The target was LPS-assembly lipoprotein LptE from Orrella.

Target sequence: MLALTILLTACGFRLQGTTPLPFERLSITIPDNTQFGADVRRAIRAASPDTVIVSNEPLLKGEKPNFQAQLQQVSVSRNIREVSLNPQGRVEEYELTLIFTFRLVNARSEIILPDTTLVTVRDLPYDDNVVQAKEGEIATLFEQMQRSMVDRLMRRITSPDVIQTYERLERKAAQEK

Starting minibinder: MSRENLTEKELEAIRAAARALDNKEELSIEDAFIFFKAKARLEGKKAFSISYNPTDPEQIREIKEVVEKYLQ

Here is the predicted structure of the unmutated complex.
Amino acid sequence: MLALTILLTACGFRLQGTTPLPFERLSITIPDNTQFGADVRRAIRAASPDTVIVSNEPLLKGEKPNFQAQLQQVSVSRNIREVSLNPQGRVEEYELTLIFTFRLVNARSEIILPDTTLVTVRDLPYDDNVVQAKEGEIATLFEQMQRSMVDRLMRRITSPDVIQTYERLERKAAQEK
Amino acid sequence: MSRENLTEKELEAIRAAARALDNKEELSIEDAFIFFKAKARLEGKKAFSISYNPTDPEQIREIKEVVEKYLQ
Repeated sequence: MLALTILLTACGFRLQGTTPLPFERLSITIPDNTQFGADVRRAIRAASPDTVIVSNEPLLKGEKPNFQAQLQQVSVSRNIREVSLNPQGRVEEYELTLIFTFRLVNARSEIILPDTTLVTVRDLPYDDNVVQAKEGEIATLFEQMQRSMVDRLMRRITSPDVIQTYERLERKAAQEK
Repeated sequence: MSRENLTEKELEAIRAAARALDNKEELSIEDAFIFFKAKARLEGKKAFSISYNPTDPEQIREIKEVVEKYLQ
């Protein structure tokens, strides 16, 4: 009785989390001069401290990539939609949408994870009396949506199917030698 | 051709767009929202939805056209 209780307590609070990436060197094409790109890199360093994020210098002809995998941004889009109007025709609600499409390839440009789209949606109630505050809230909400998007991205790229596909491609390439 | 067709916020968003083009930077989401709402209004349209993709070549061209028209 007592020993089982102790074991459950020790296991019950363990963070279910991040599996380290199988890559020693990773290239990321999400721009590093944006908050989103910085947040993605921070999340990868925290989850996979043995992974080095390499610079994206153009390769010279005949030069081999200095990465084992590349996380490629395909597109990012931020949408703001007016959802509800009051009887005077003024907006009562915005819908904010963050759409991020990415892929993961290996050093031979083989697909580890095909084009994958992640979508986060939030509603923002609107009040004409606080228009200035609403503009700041839009930016704040998109920042929160980006943090959620980083978490979803991390869960997707650390999934077992991604790791298994990468390892299968590497074994196949090794057999061809 | 009159400045009075553009509010101060709209002019500031167009100026921010010009700086973003020159610096190869993204617009803030607030400036992008004001910019594209203004573009729709100037074209005589009602925009219920604004989408901003800073790497979309078509949107980059659209931004450049507005900047050149209203800041020259």

Nothing here was measured: the structures and binding outcomes are all predictions.

## Mutant 1: I29→W

The substitution I29→W, in the binder's second helix, was predicted to destabilize the complex severely. The isoleucine had rested against target residues R78, I80, A139 and F142, a largely hydrophobic patch. Tryptophan stayed on that patch but traded A139 for I138. Its broad ring may have fitted poorly, although this small exchange hardly explains so large a drop. The starting design remained the baseline.

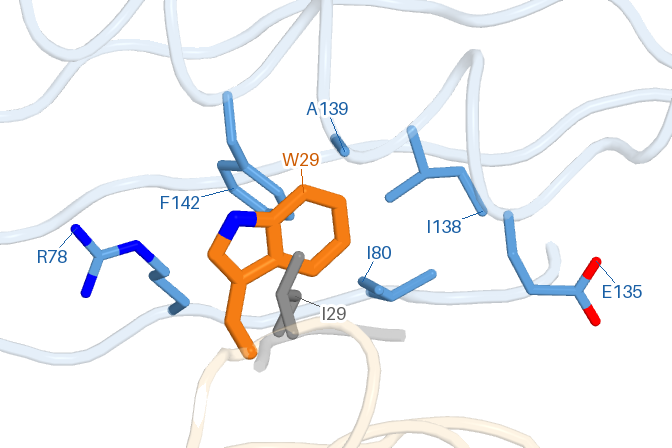
I29→W beside target R78, I80, I138, A139 and F142, with the old side chain in gray, the new one in orange and target residues in blue. The close-ups each come from a single predicted structure, whose polar contacts are dashed; only those that persist from model to model count as bonds in the text.

## Mutant 2: I29→L

With I29→L, the design ranked lower than the baseline. Leucine kept target R78, A139 and F142 but lost I80. Nearby, binder F33 exchanged target Y94 for I138, binder E30 left target A139, and binder I34 met target E135. Leucine and isoleucine are the same size and branch differently, so shape probably mattered here as well as hydrophobicity. I29 stayed.

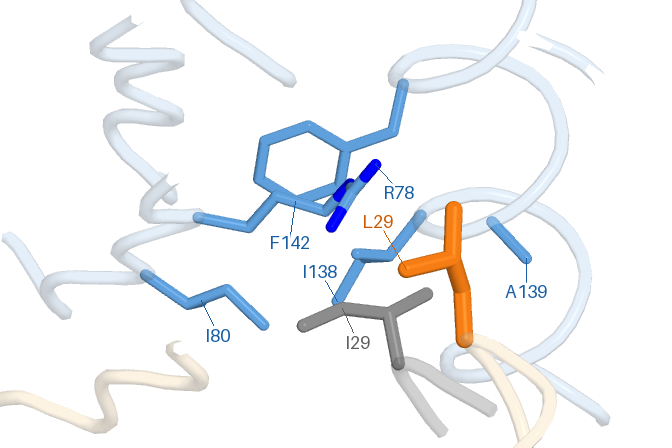
I29→L with target R78, I80, I138, A139 and F142.

## Mutant 3: E26→A

In a binder loop, E26→A was expected to reduce affinity sharply. The glutamate had only grazed target T34 and R78, yet the alanine mutant could not be placed reliably on the target. A negative charge near that arginine may have helped orient the binder even without close contact. The glutamate was retained.

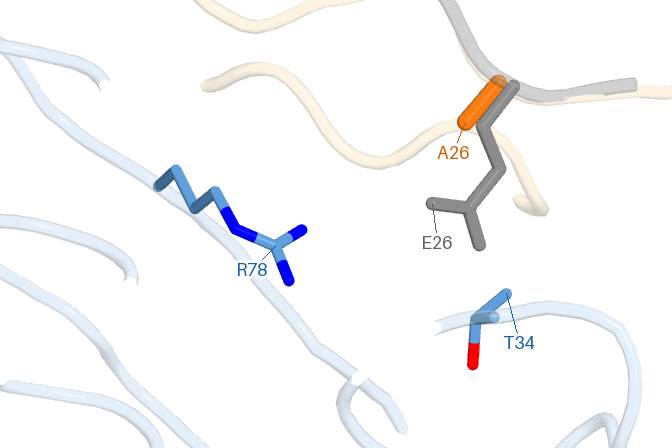
E26→A overlaid on the baseline's pose, near target T34 and R78.

## Mutant 4: I50→D

The predicted effect of I50→D, in the binder's strand, was strongly negative. I50 had formed a backbone hydrogen bond with target I80, part of a strand pairing that also joined binder F48 to target E82 and binder Y52 to target R78. With aspartate, no dependable binding arrangement emerged. Aspartate has the same backbone groups, but it is a poor strand former and would put a charge beside the target's hydrophobic I80. Either could have undermined the pairing, and the substitution was dropped.

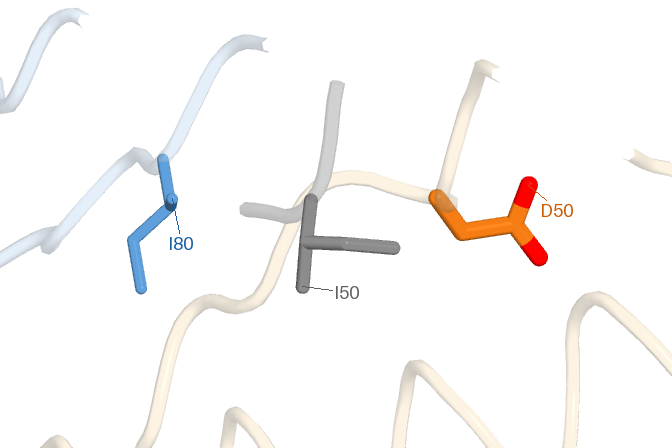
I50→D overlaid on the baseline's pose, next to target I80.

## Mutant 5: T55→H

T55→H, in the loop after the binder's strand, was predicted to be harmless, ranking about level with the baseline. Threonine had brushed target Q73, and histidine made similarly faint contact with Q73 and V76. The larger ring apparently found no useful partner, and the baseline kept its threonine.

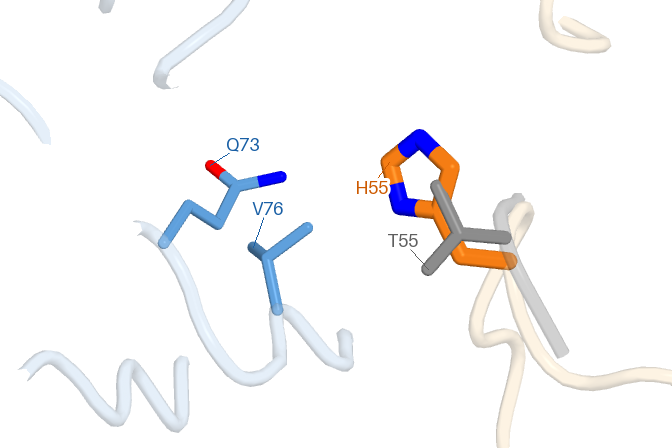
T55→H near target Q73 and V76.

## Mutant 6: N53→G

The N53→G mutant, altered in the same loop, ranked far lower. Asparagine had leaned on target S77, whereas glycine made no lasting contact and the binder moved. Binder F48 lost its backbone hydrogen bond to target E82, and binder S49 and I29 parted from target R81 and I80, respectively. New contacts from binder F33 and I34 to the target helix around E135 did not compensate. Removing the side chain may have loosened the end of the paired strand. Glycine was not carried forward.

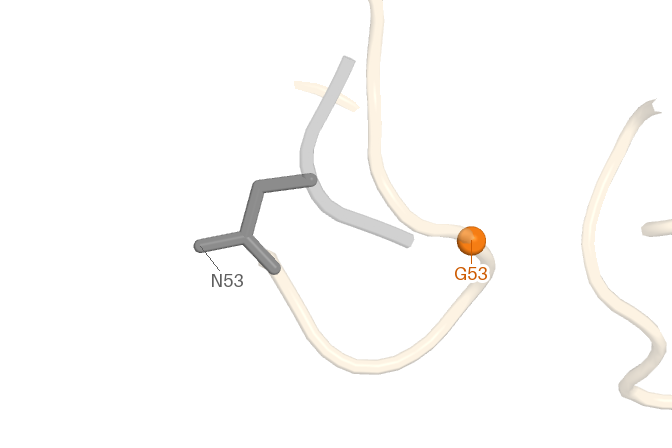
N53→G, with the old binder superimposed on the new pose.

## Mutant 7: N53→V

N53→V was predicted to be very harmful. Valine only skimmed target V76 and did not replace the contact with S77. On either side, binder S51 lost its hydrogen bond to target S77 and binder P54 came away from target V76. As with glycine, binder I29 left target I80 while binder F33 and I34 gained contacts around target E135. A short, branched side chain seemed unable to hold this loop against the target strand, and the baseline was unchanged.

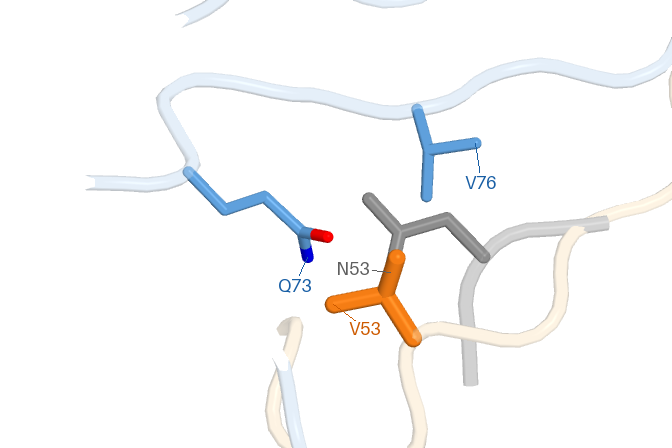
N53→V near target Q73 and V76, with the old binder superimposed on the new pose.

## Mutant 8: N53→R

N53→R was expected to enhance affinity. Arginine lay against target S77, as asparagine had, and the contact changes came elsewhere. Binder E26 formed a salt bridge with target R78, and binder E30 and F33 reached target G136 and E135, respectively. Binder I29 lost target I80, and binder S49 lost target R81. Preserving the S77 contact while gaining the salt bridge plausibly outweighed those losses. This mutant became the baseline.

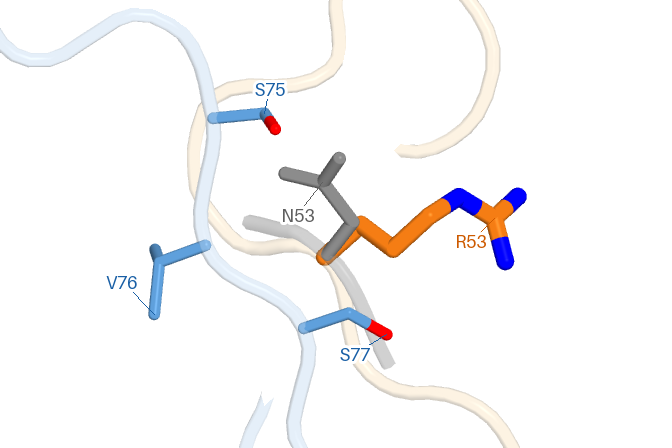
N53→R alongside target S75, V76 and S77.

## Mutant 9: E26→R

Reversing a charge with E26→R had a large negative predicted effect. In the baseline, the binder's glutamate sat against target T34 and paired with R78. With arginine, the binder had no trustworthy placement. Repulsion from target R78 was a likely contributor, although the alanine mutant suggested that losing the acid was damaging enough by itself. E26 stayed.

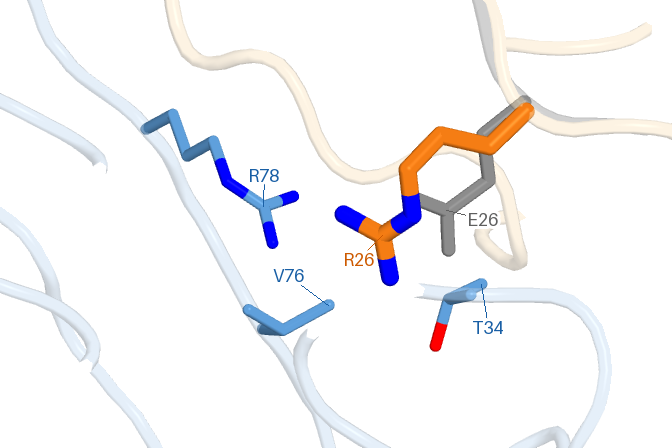
E26→R overlaid on the baseline's pose, with target T34, V76 and R78.

## Mutant 10: S51→W

In the binder's strand, S51→W was predicted to destabilize the complex greatly. Serine had hydrogen-bonded to target S77 and N79. Tryptophan instead lay on target V76 and R78, and the binder settled in a different position. Binder K46 and A47 now met target E82 and R81, previously partners of residues further along the chain, which suggested that the strand pairing had slipped. The salt bridges from binder E26 to target R78 and from binder K37 to target E82 were lost. The site appeared to suit a small polar residue, and serine was retained.

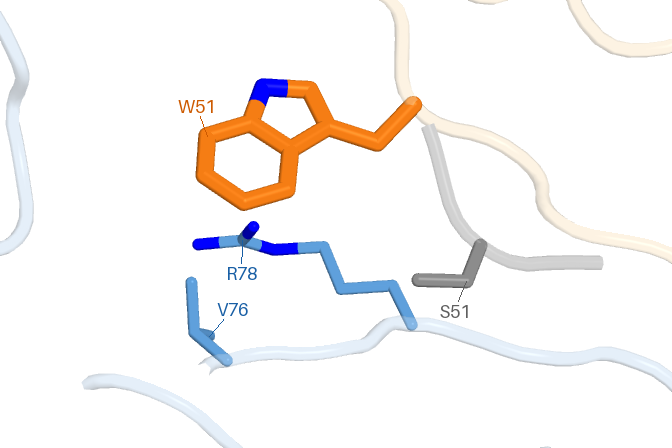
S51→W against target V76 and R78, with the old binder superimposed on the new pose.

## Mutant 11: T55→D

The design carrying T55→D ranked higher. Where threonine had made only glancing contact with target Q73, aspartate formed a hydrogen bond. Binder I29 and S49 also regained target I80 and R81, while binder E30, F33 and I34 gave up contacts at target G136 and E135. A carboxylate is a good acceptor for a glutamine amide, which may explain why aspartate helped where histidine had not. D55 joined R53 in the baseline.

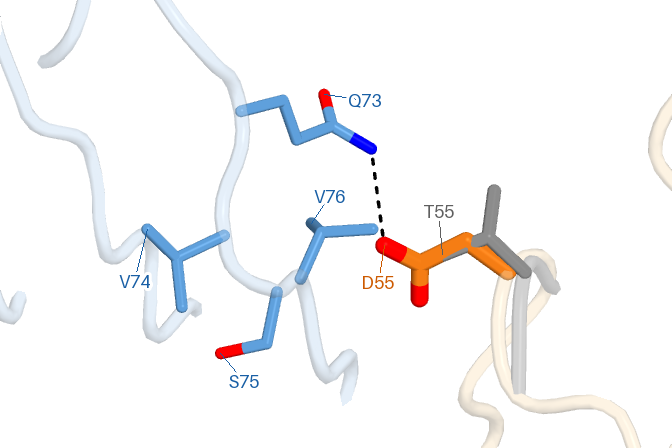
T55→D with target Q73, V74, S75 and V76.

## Mutant 12: F48→L

F48→L, just before the binder's strand, was expected to leave affinity about unchanged. Both residues made the same backbone hydrogen bond with target E82. Because that contact ran through the main chain, exchanging one hydrophobic side chain for another probably mattered little. The baseline kept F48.

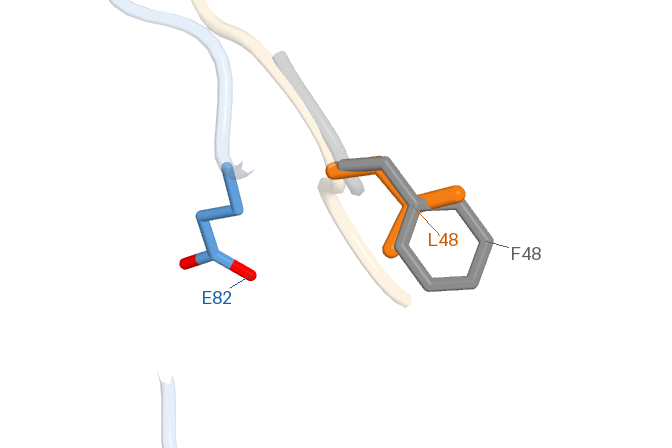
F48→L next to target E82.

## Mutant 13: R53→M

R53→M ranked far below the baseline. Methionine contacted target P31 and V76 instead of S77, and the binder was displaced. Binder I29 lost target R78 and I80, and the salt bridge from binder K37 to target E82 broke. Binder E26 gained a hydrogen bond to the backbone of target Q35, and binder F33 and I34 met target E135, without making up the difference. Like glycine and valine, methionine lacked a polar end and failed to stay on S77, so length alone seemed insufficient. R53 remained.

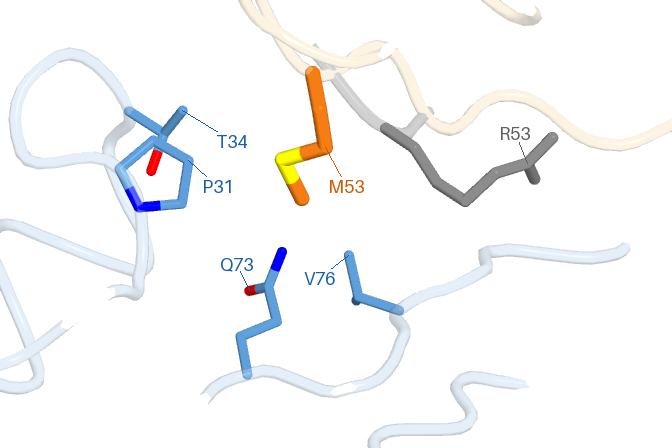
R53→M near target P31, T34, Q73 and V76, with the old binder superimposed on the new pose.

## Mutant 14: F33→Y

In the binder's second helix, F33→Y was predicted to be helpful. Tyrosine preserved the ring's contacts with target I80 and Y94 and added a hydrogen bond to target E82. The two side chains differ only by a hydroxyl, so the gain most likely came from reaching a polar partner without disturbing the hydrophobic fit. Y33 was carried into the baseline.

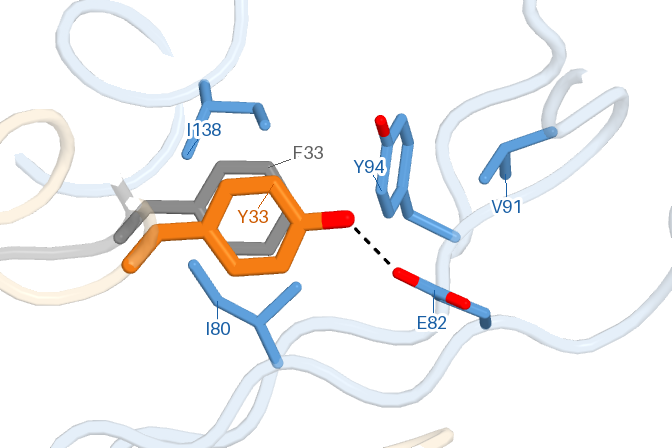
F33→Y among target I80, E82, V91, Y94 and I138.

## Mutant 15: E26→P

E26→P was expected to reduce affinity drastically. The glutamate had contacted target T34 and formed the salt bridge with R78, while the proline mutant yielded no convincing complex. Proline may have strained the binder's loop, but the simplest explanation shared with alanine and arginine was the missing negative charge. The substitution was discarded.

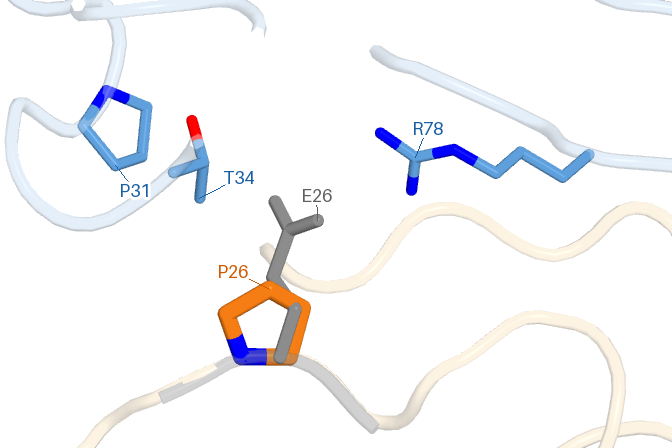
E26→P overlaid on the baseline's pose, near target P31, T34 and R78.

## The final design and what the predictions favored

The best design overall carried F33→Y/N53→R/T55→D and ranked far higher than the starting minibinder, with a confidently predicted interface.

Final sequence: MSRENLTEKELEAIRAAARALDNKEELSIEDAYIFFKAKARLEGKKAFSISYRPDDPEQIREIKEVVEKYLQ

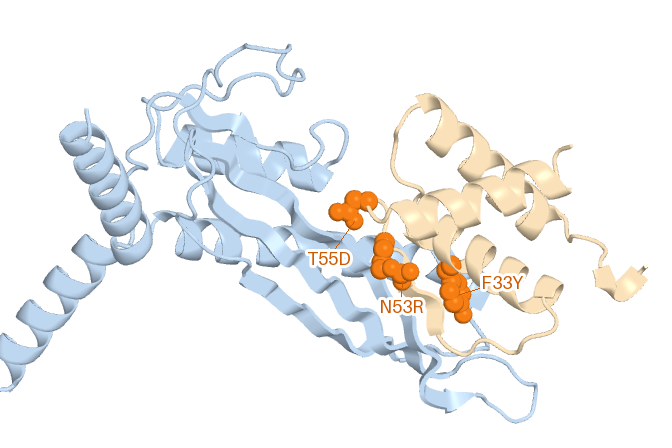
The final complex, with the target in pale blue, the binder in pale orange and the side chains of F33→Y/N53→R/T55→D as orange spheres.

The predictions favored a binder that paired its backbone with the target strand, using positions 48, 50 and 52 against target E82, I80 and R78. Along that stretch, they preferred hydrophobic isoleucine at 50 and a small, hydrogen-bonding serine at 51, while 48 accepted phenylalanine or leucine. In the following loop, position 53 did best with a polar side chain resting on target S77, arginine ahead of asparagine, and position 55 with an aspartate bonded to target Q73.

On the binder's helix, the preferred residues were isoleucine at 29, facing the patch around target I80, A139 and F142, and tyrosine at 33, linking target I80 and Y94 with E82. Salt bridges completed the modelled interface: binder E26 with target R78, and binder K9 and K37, neither of which was varied, with target E135 and E82. The changes to avoid, by these predictions, were removing the acid at 26, enlarging or reshaping the side chain at 29, placing aspartate at 50, crowding 51, and putting glycine or a nonpolar residue at 53.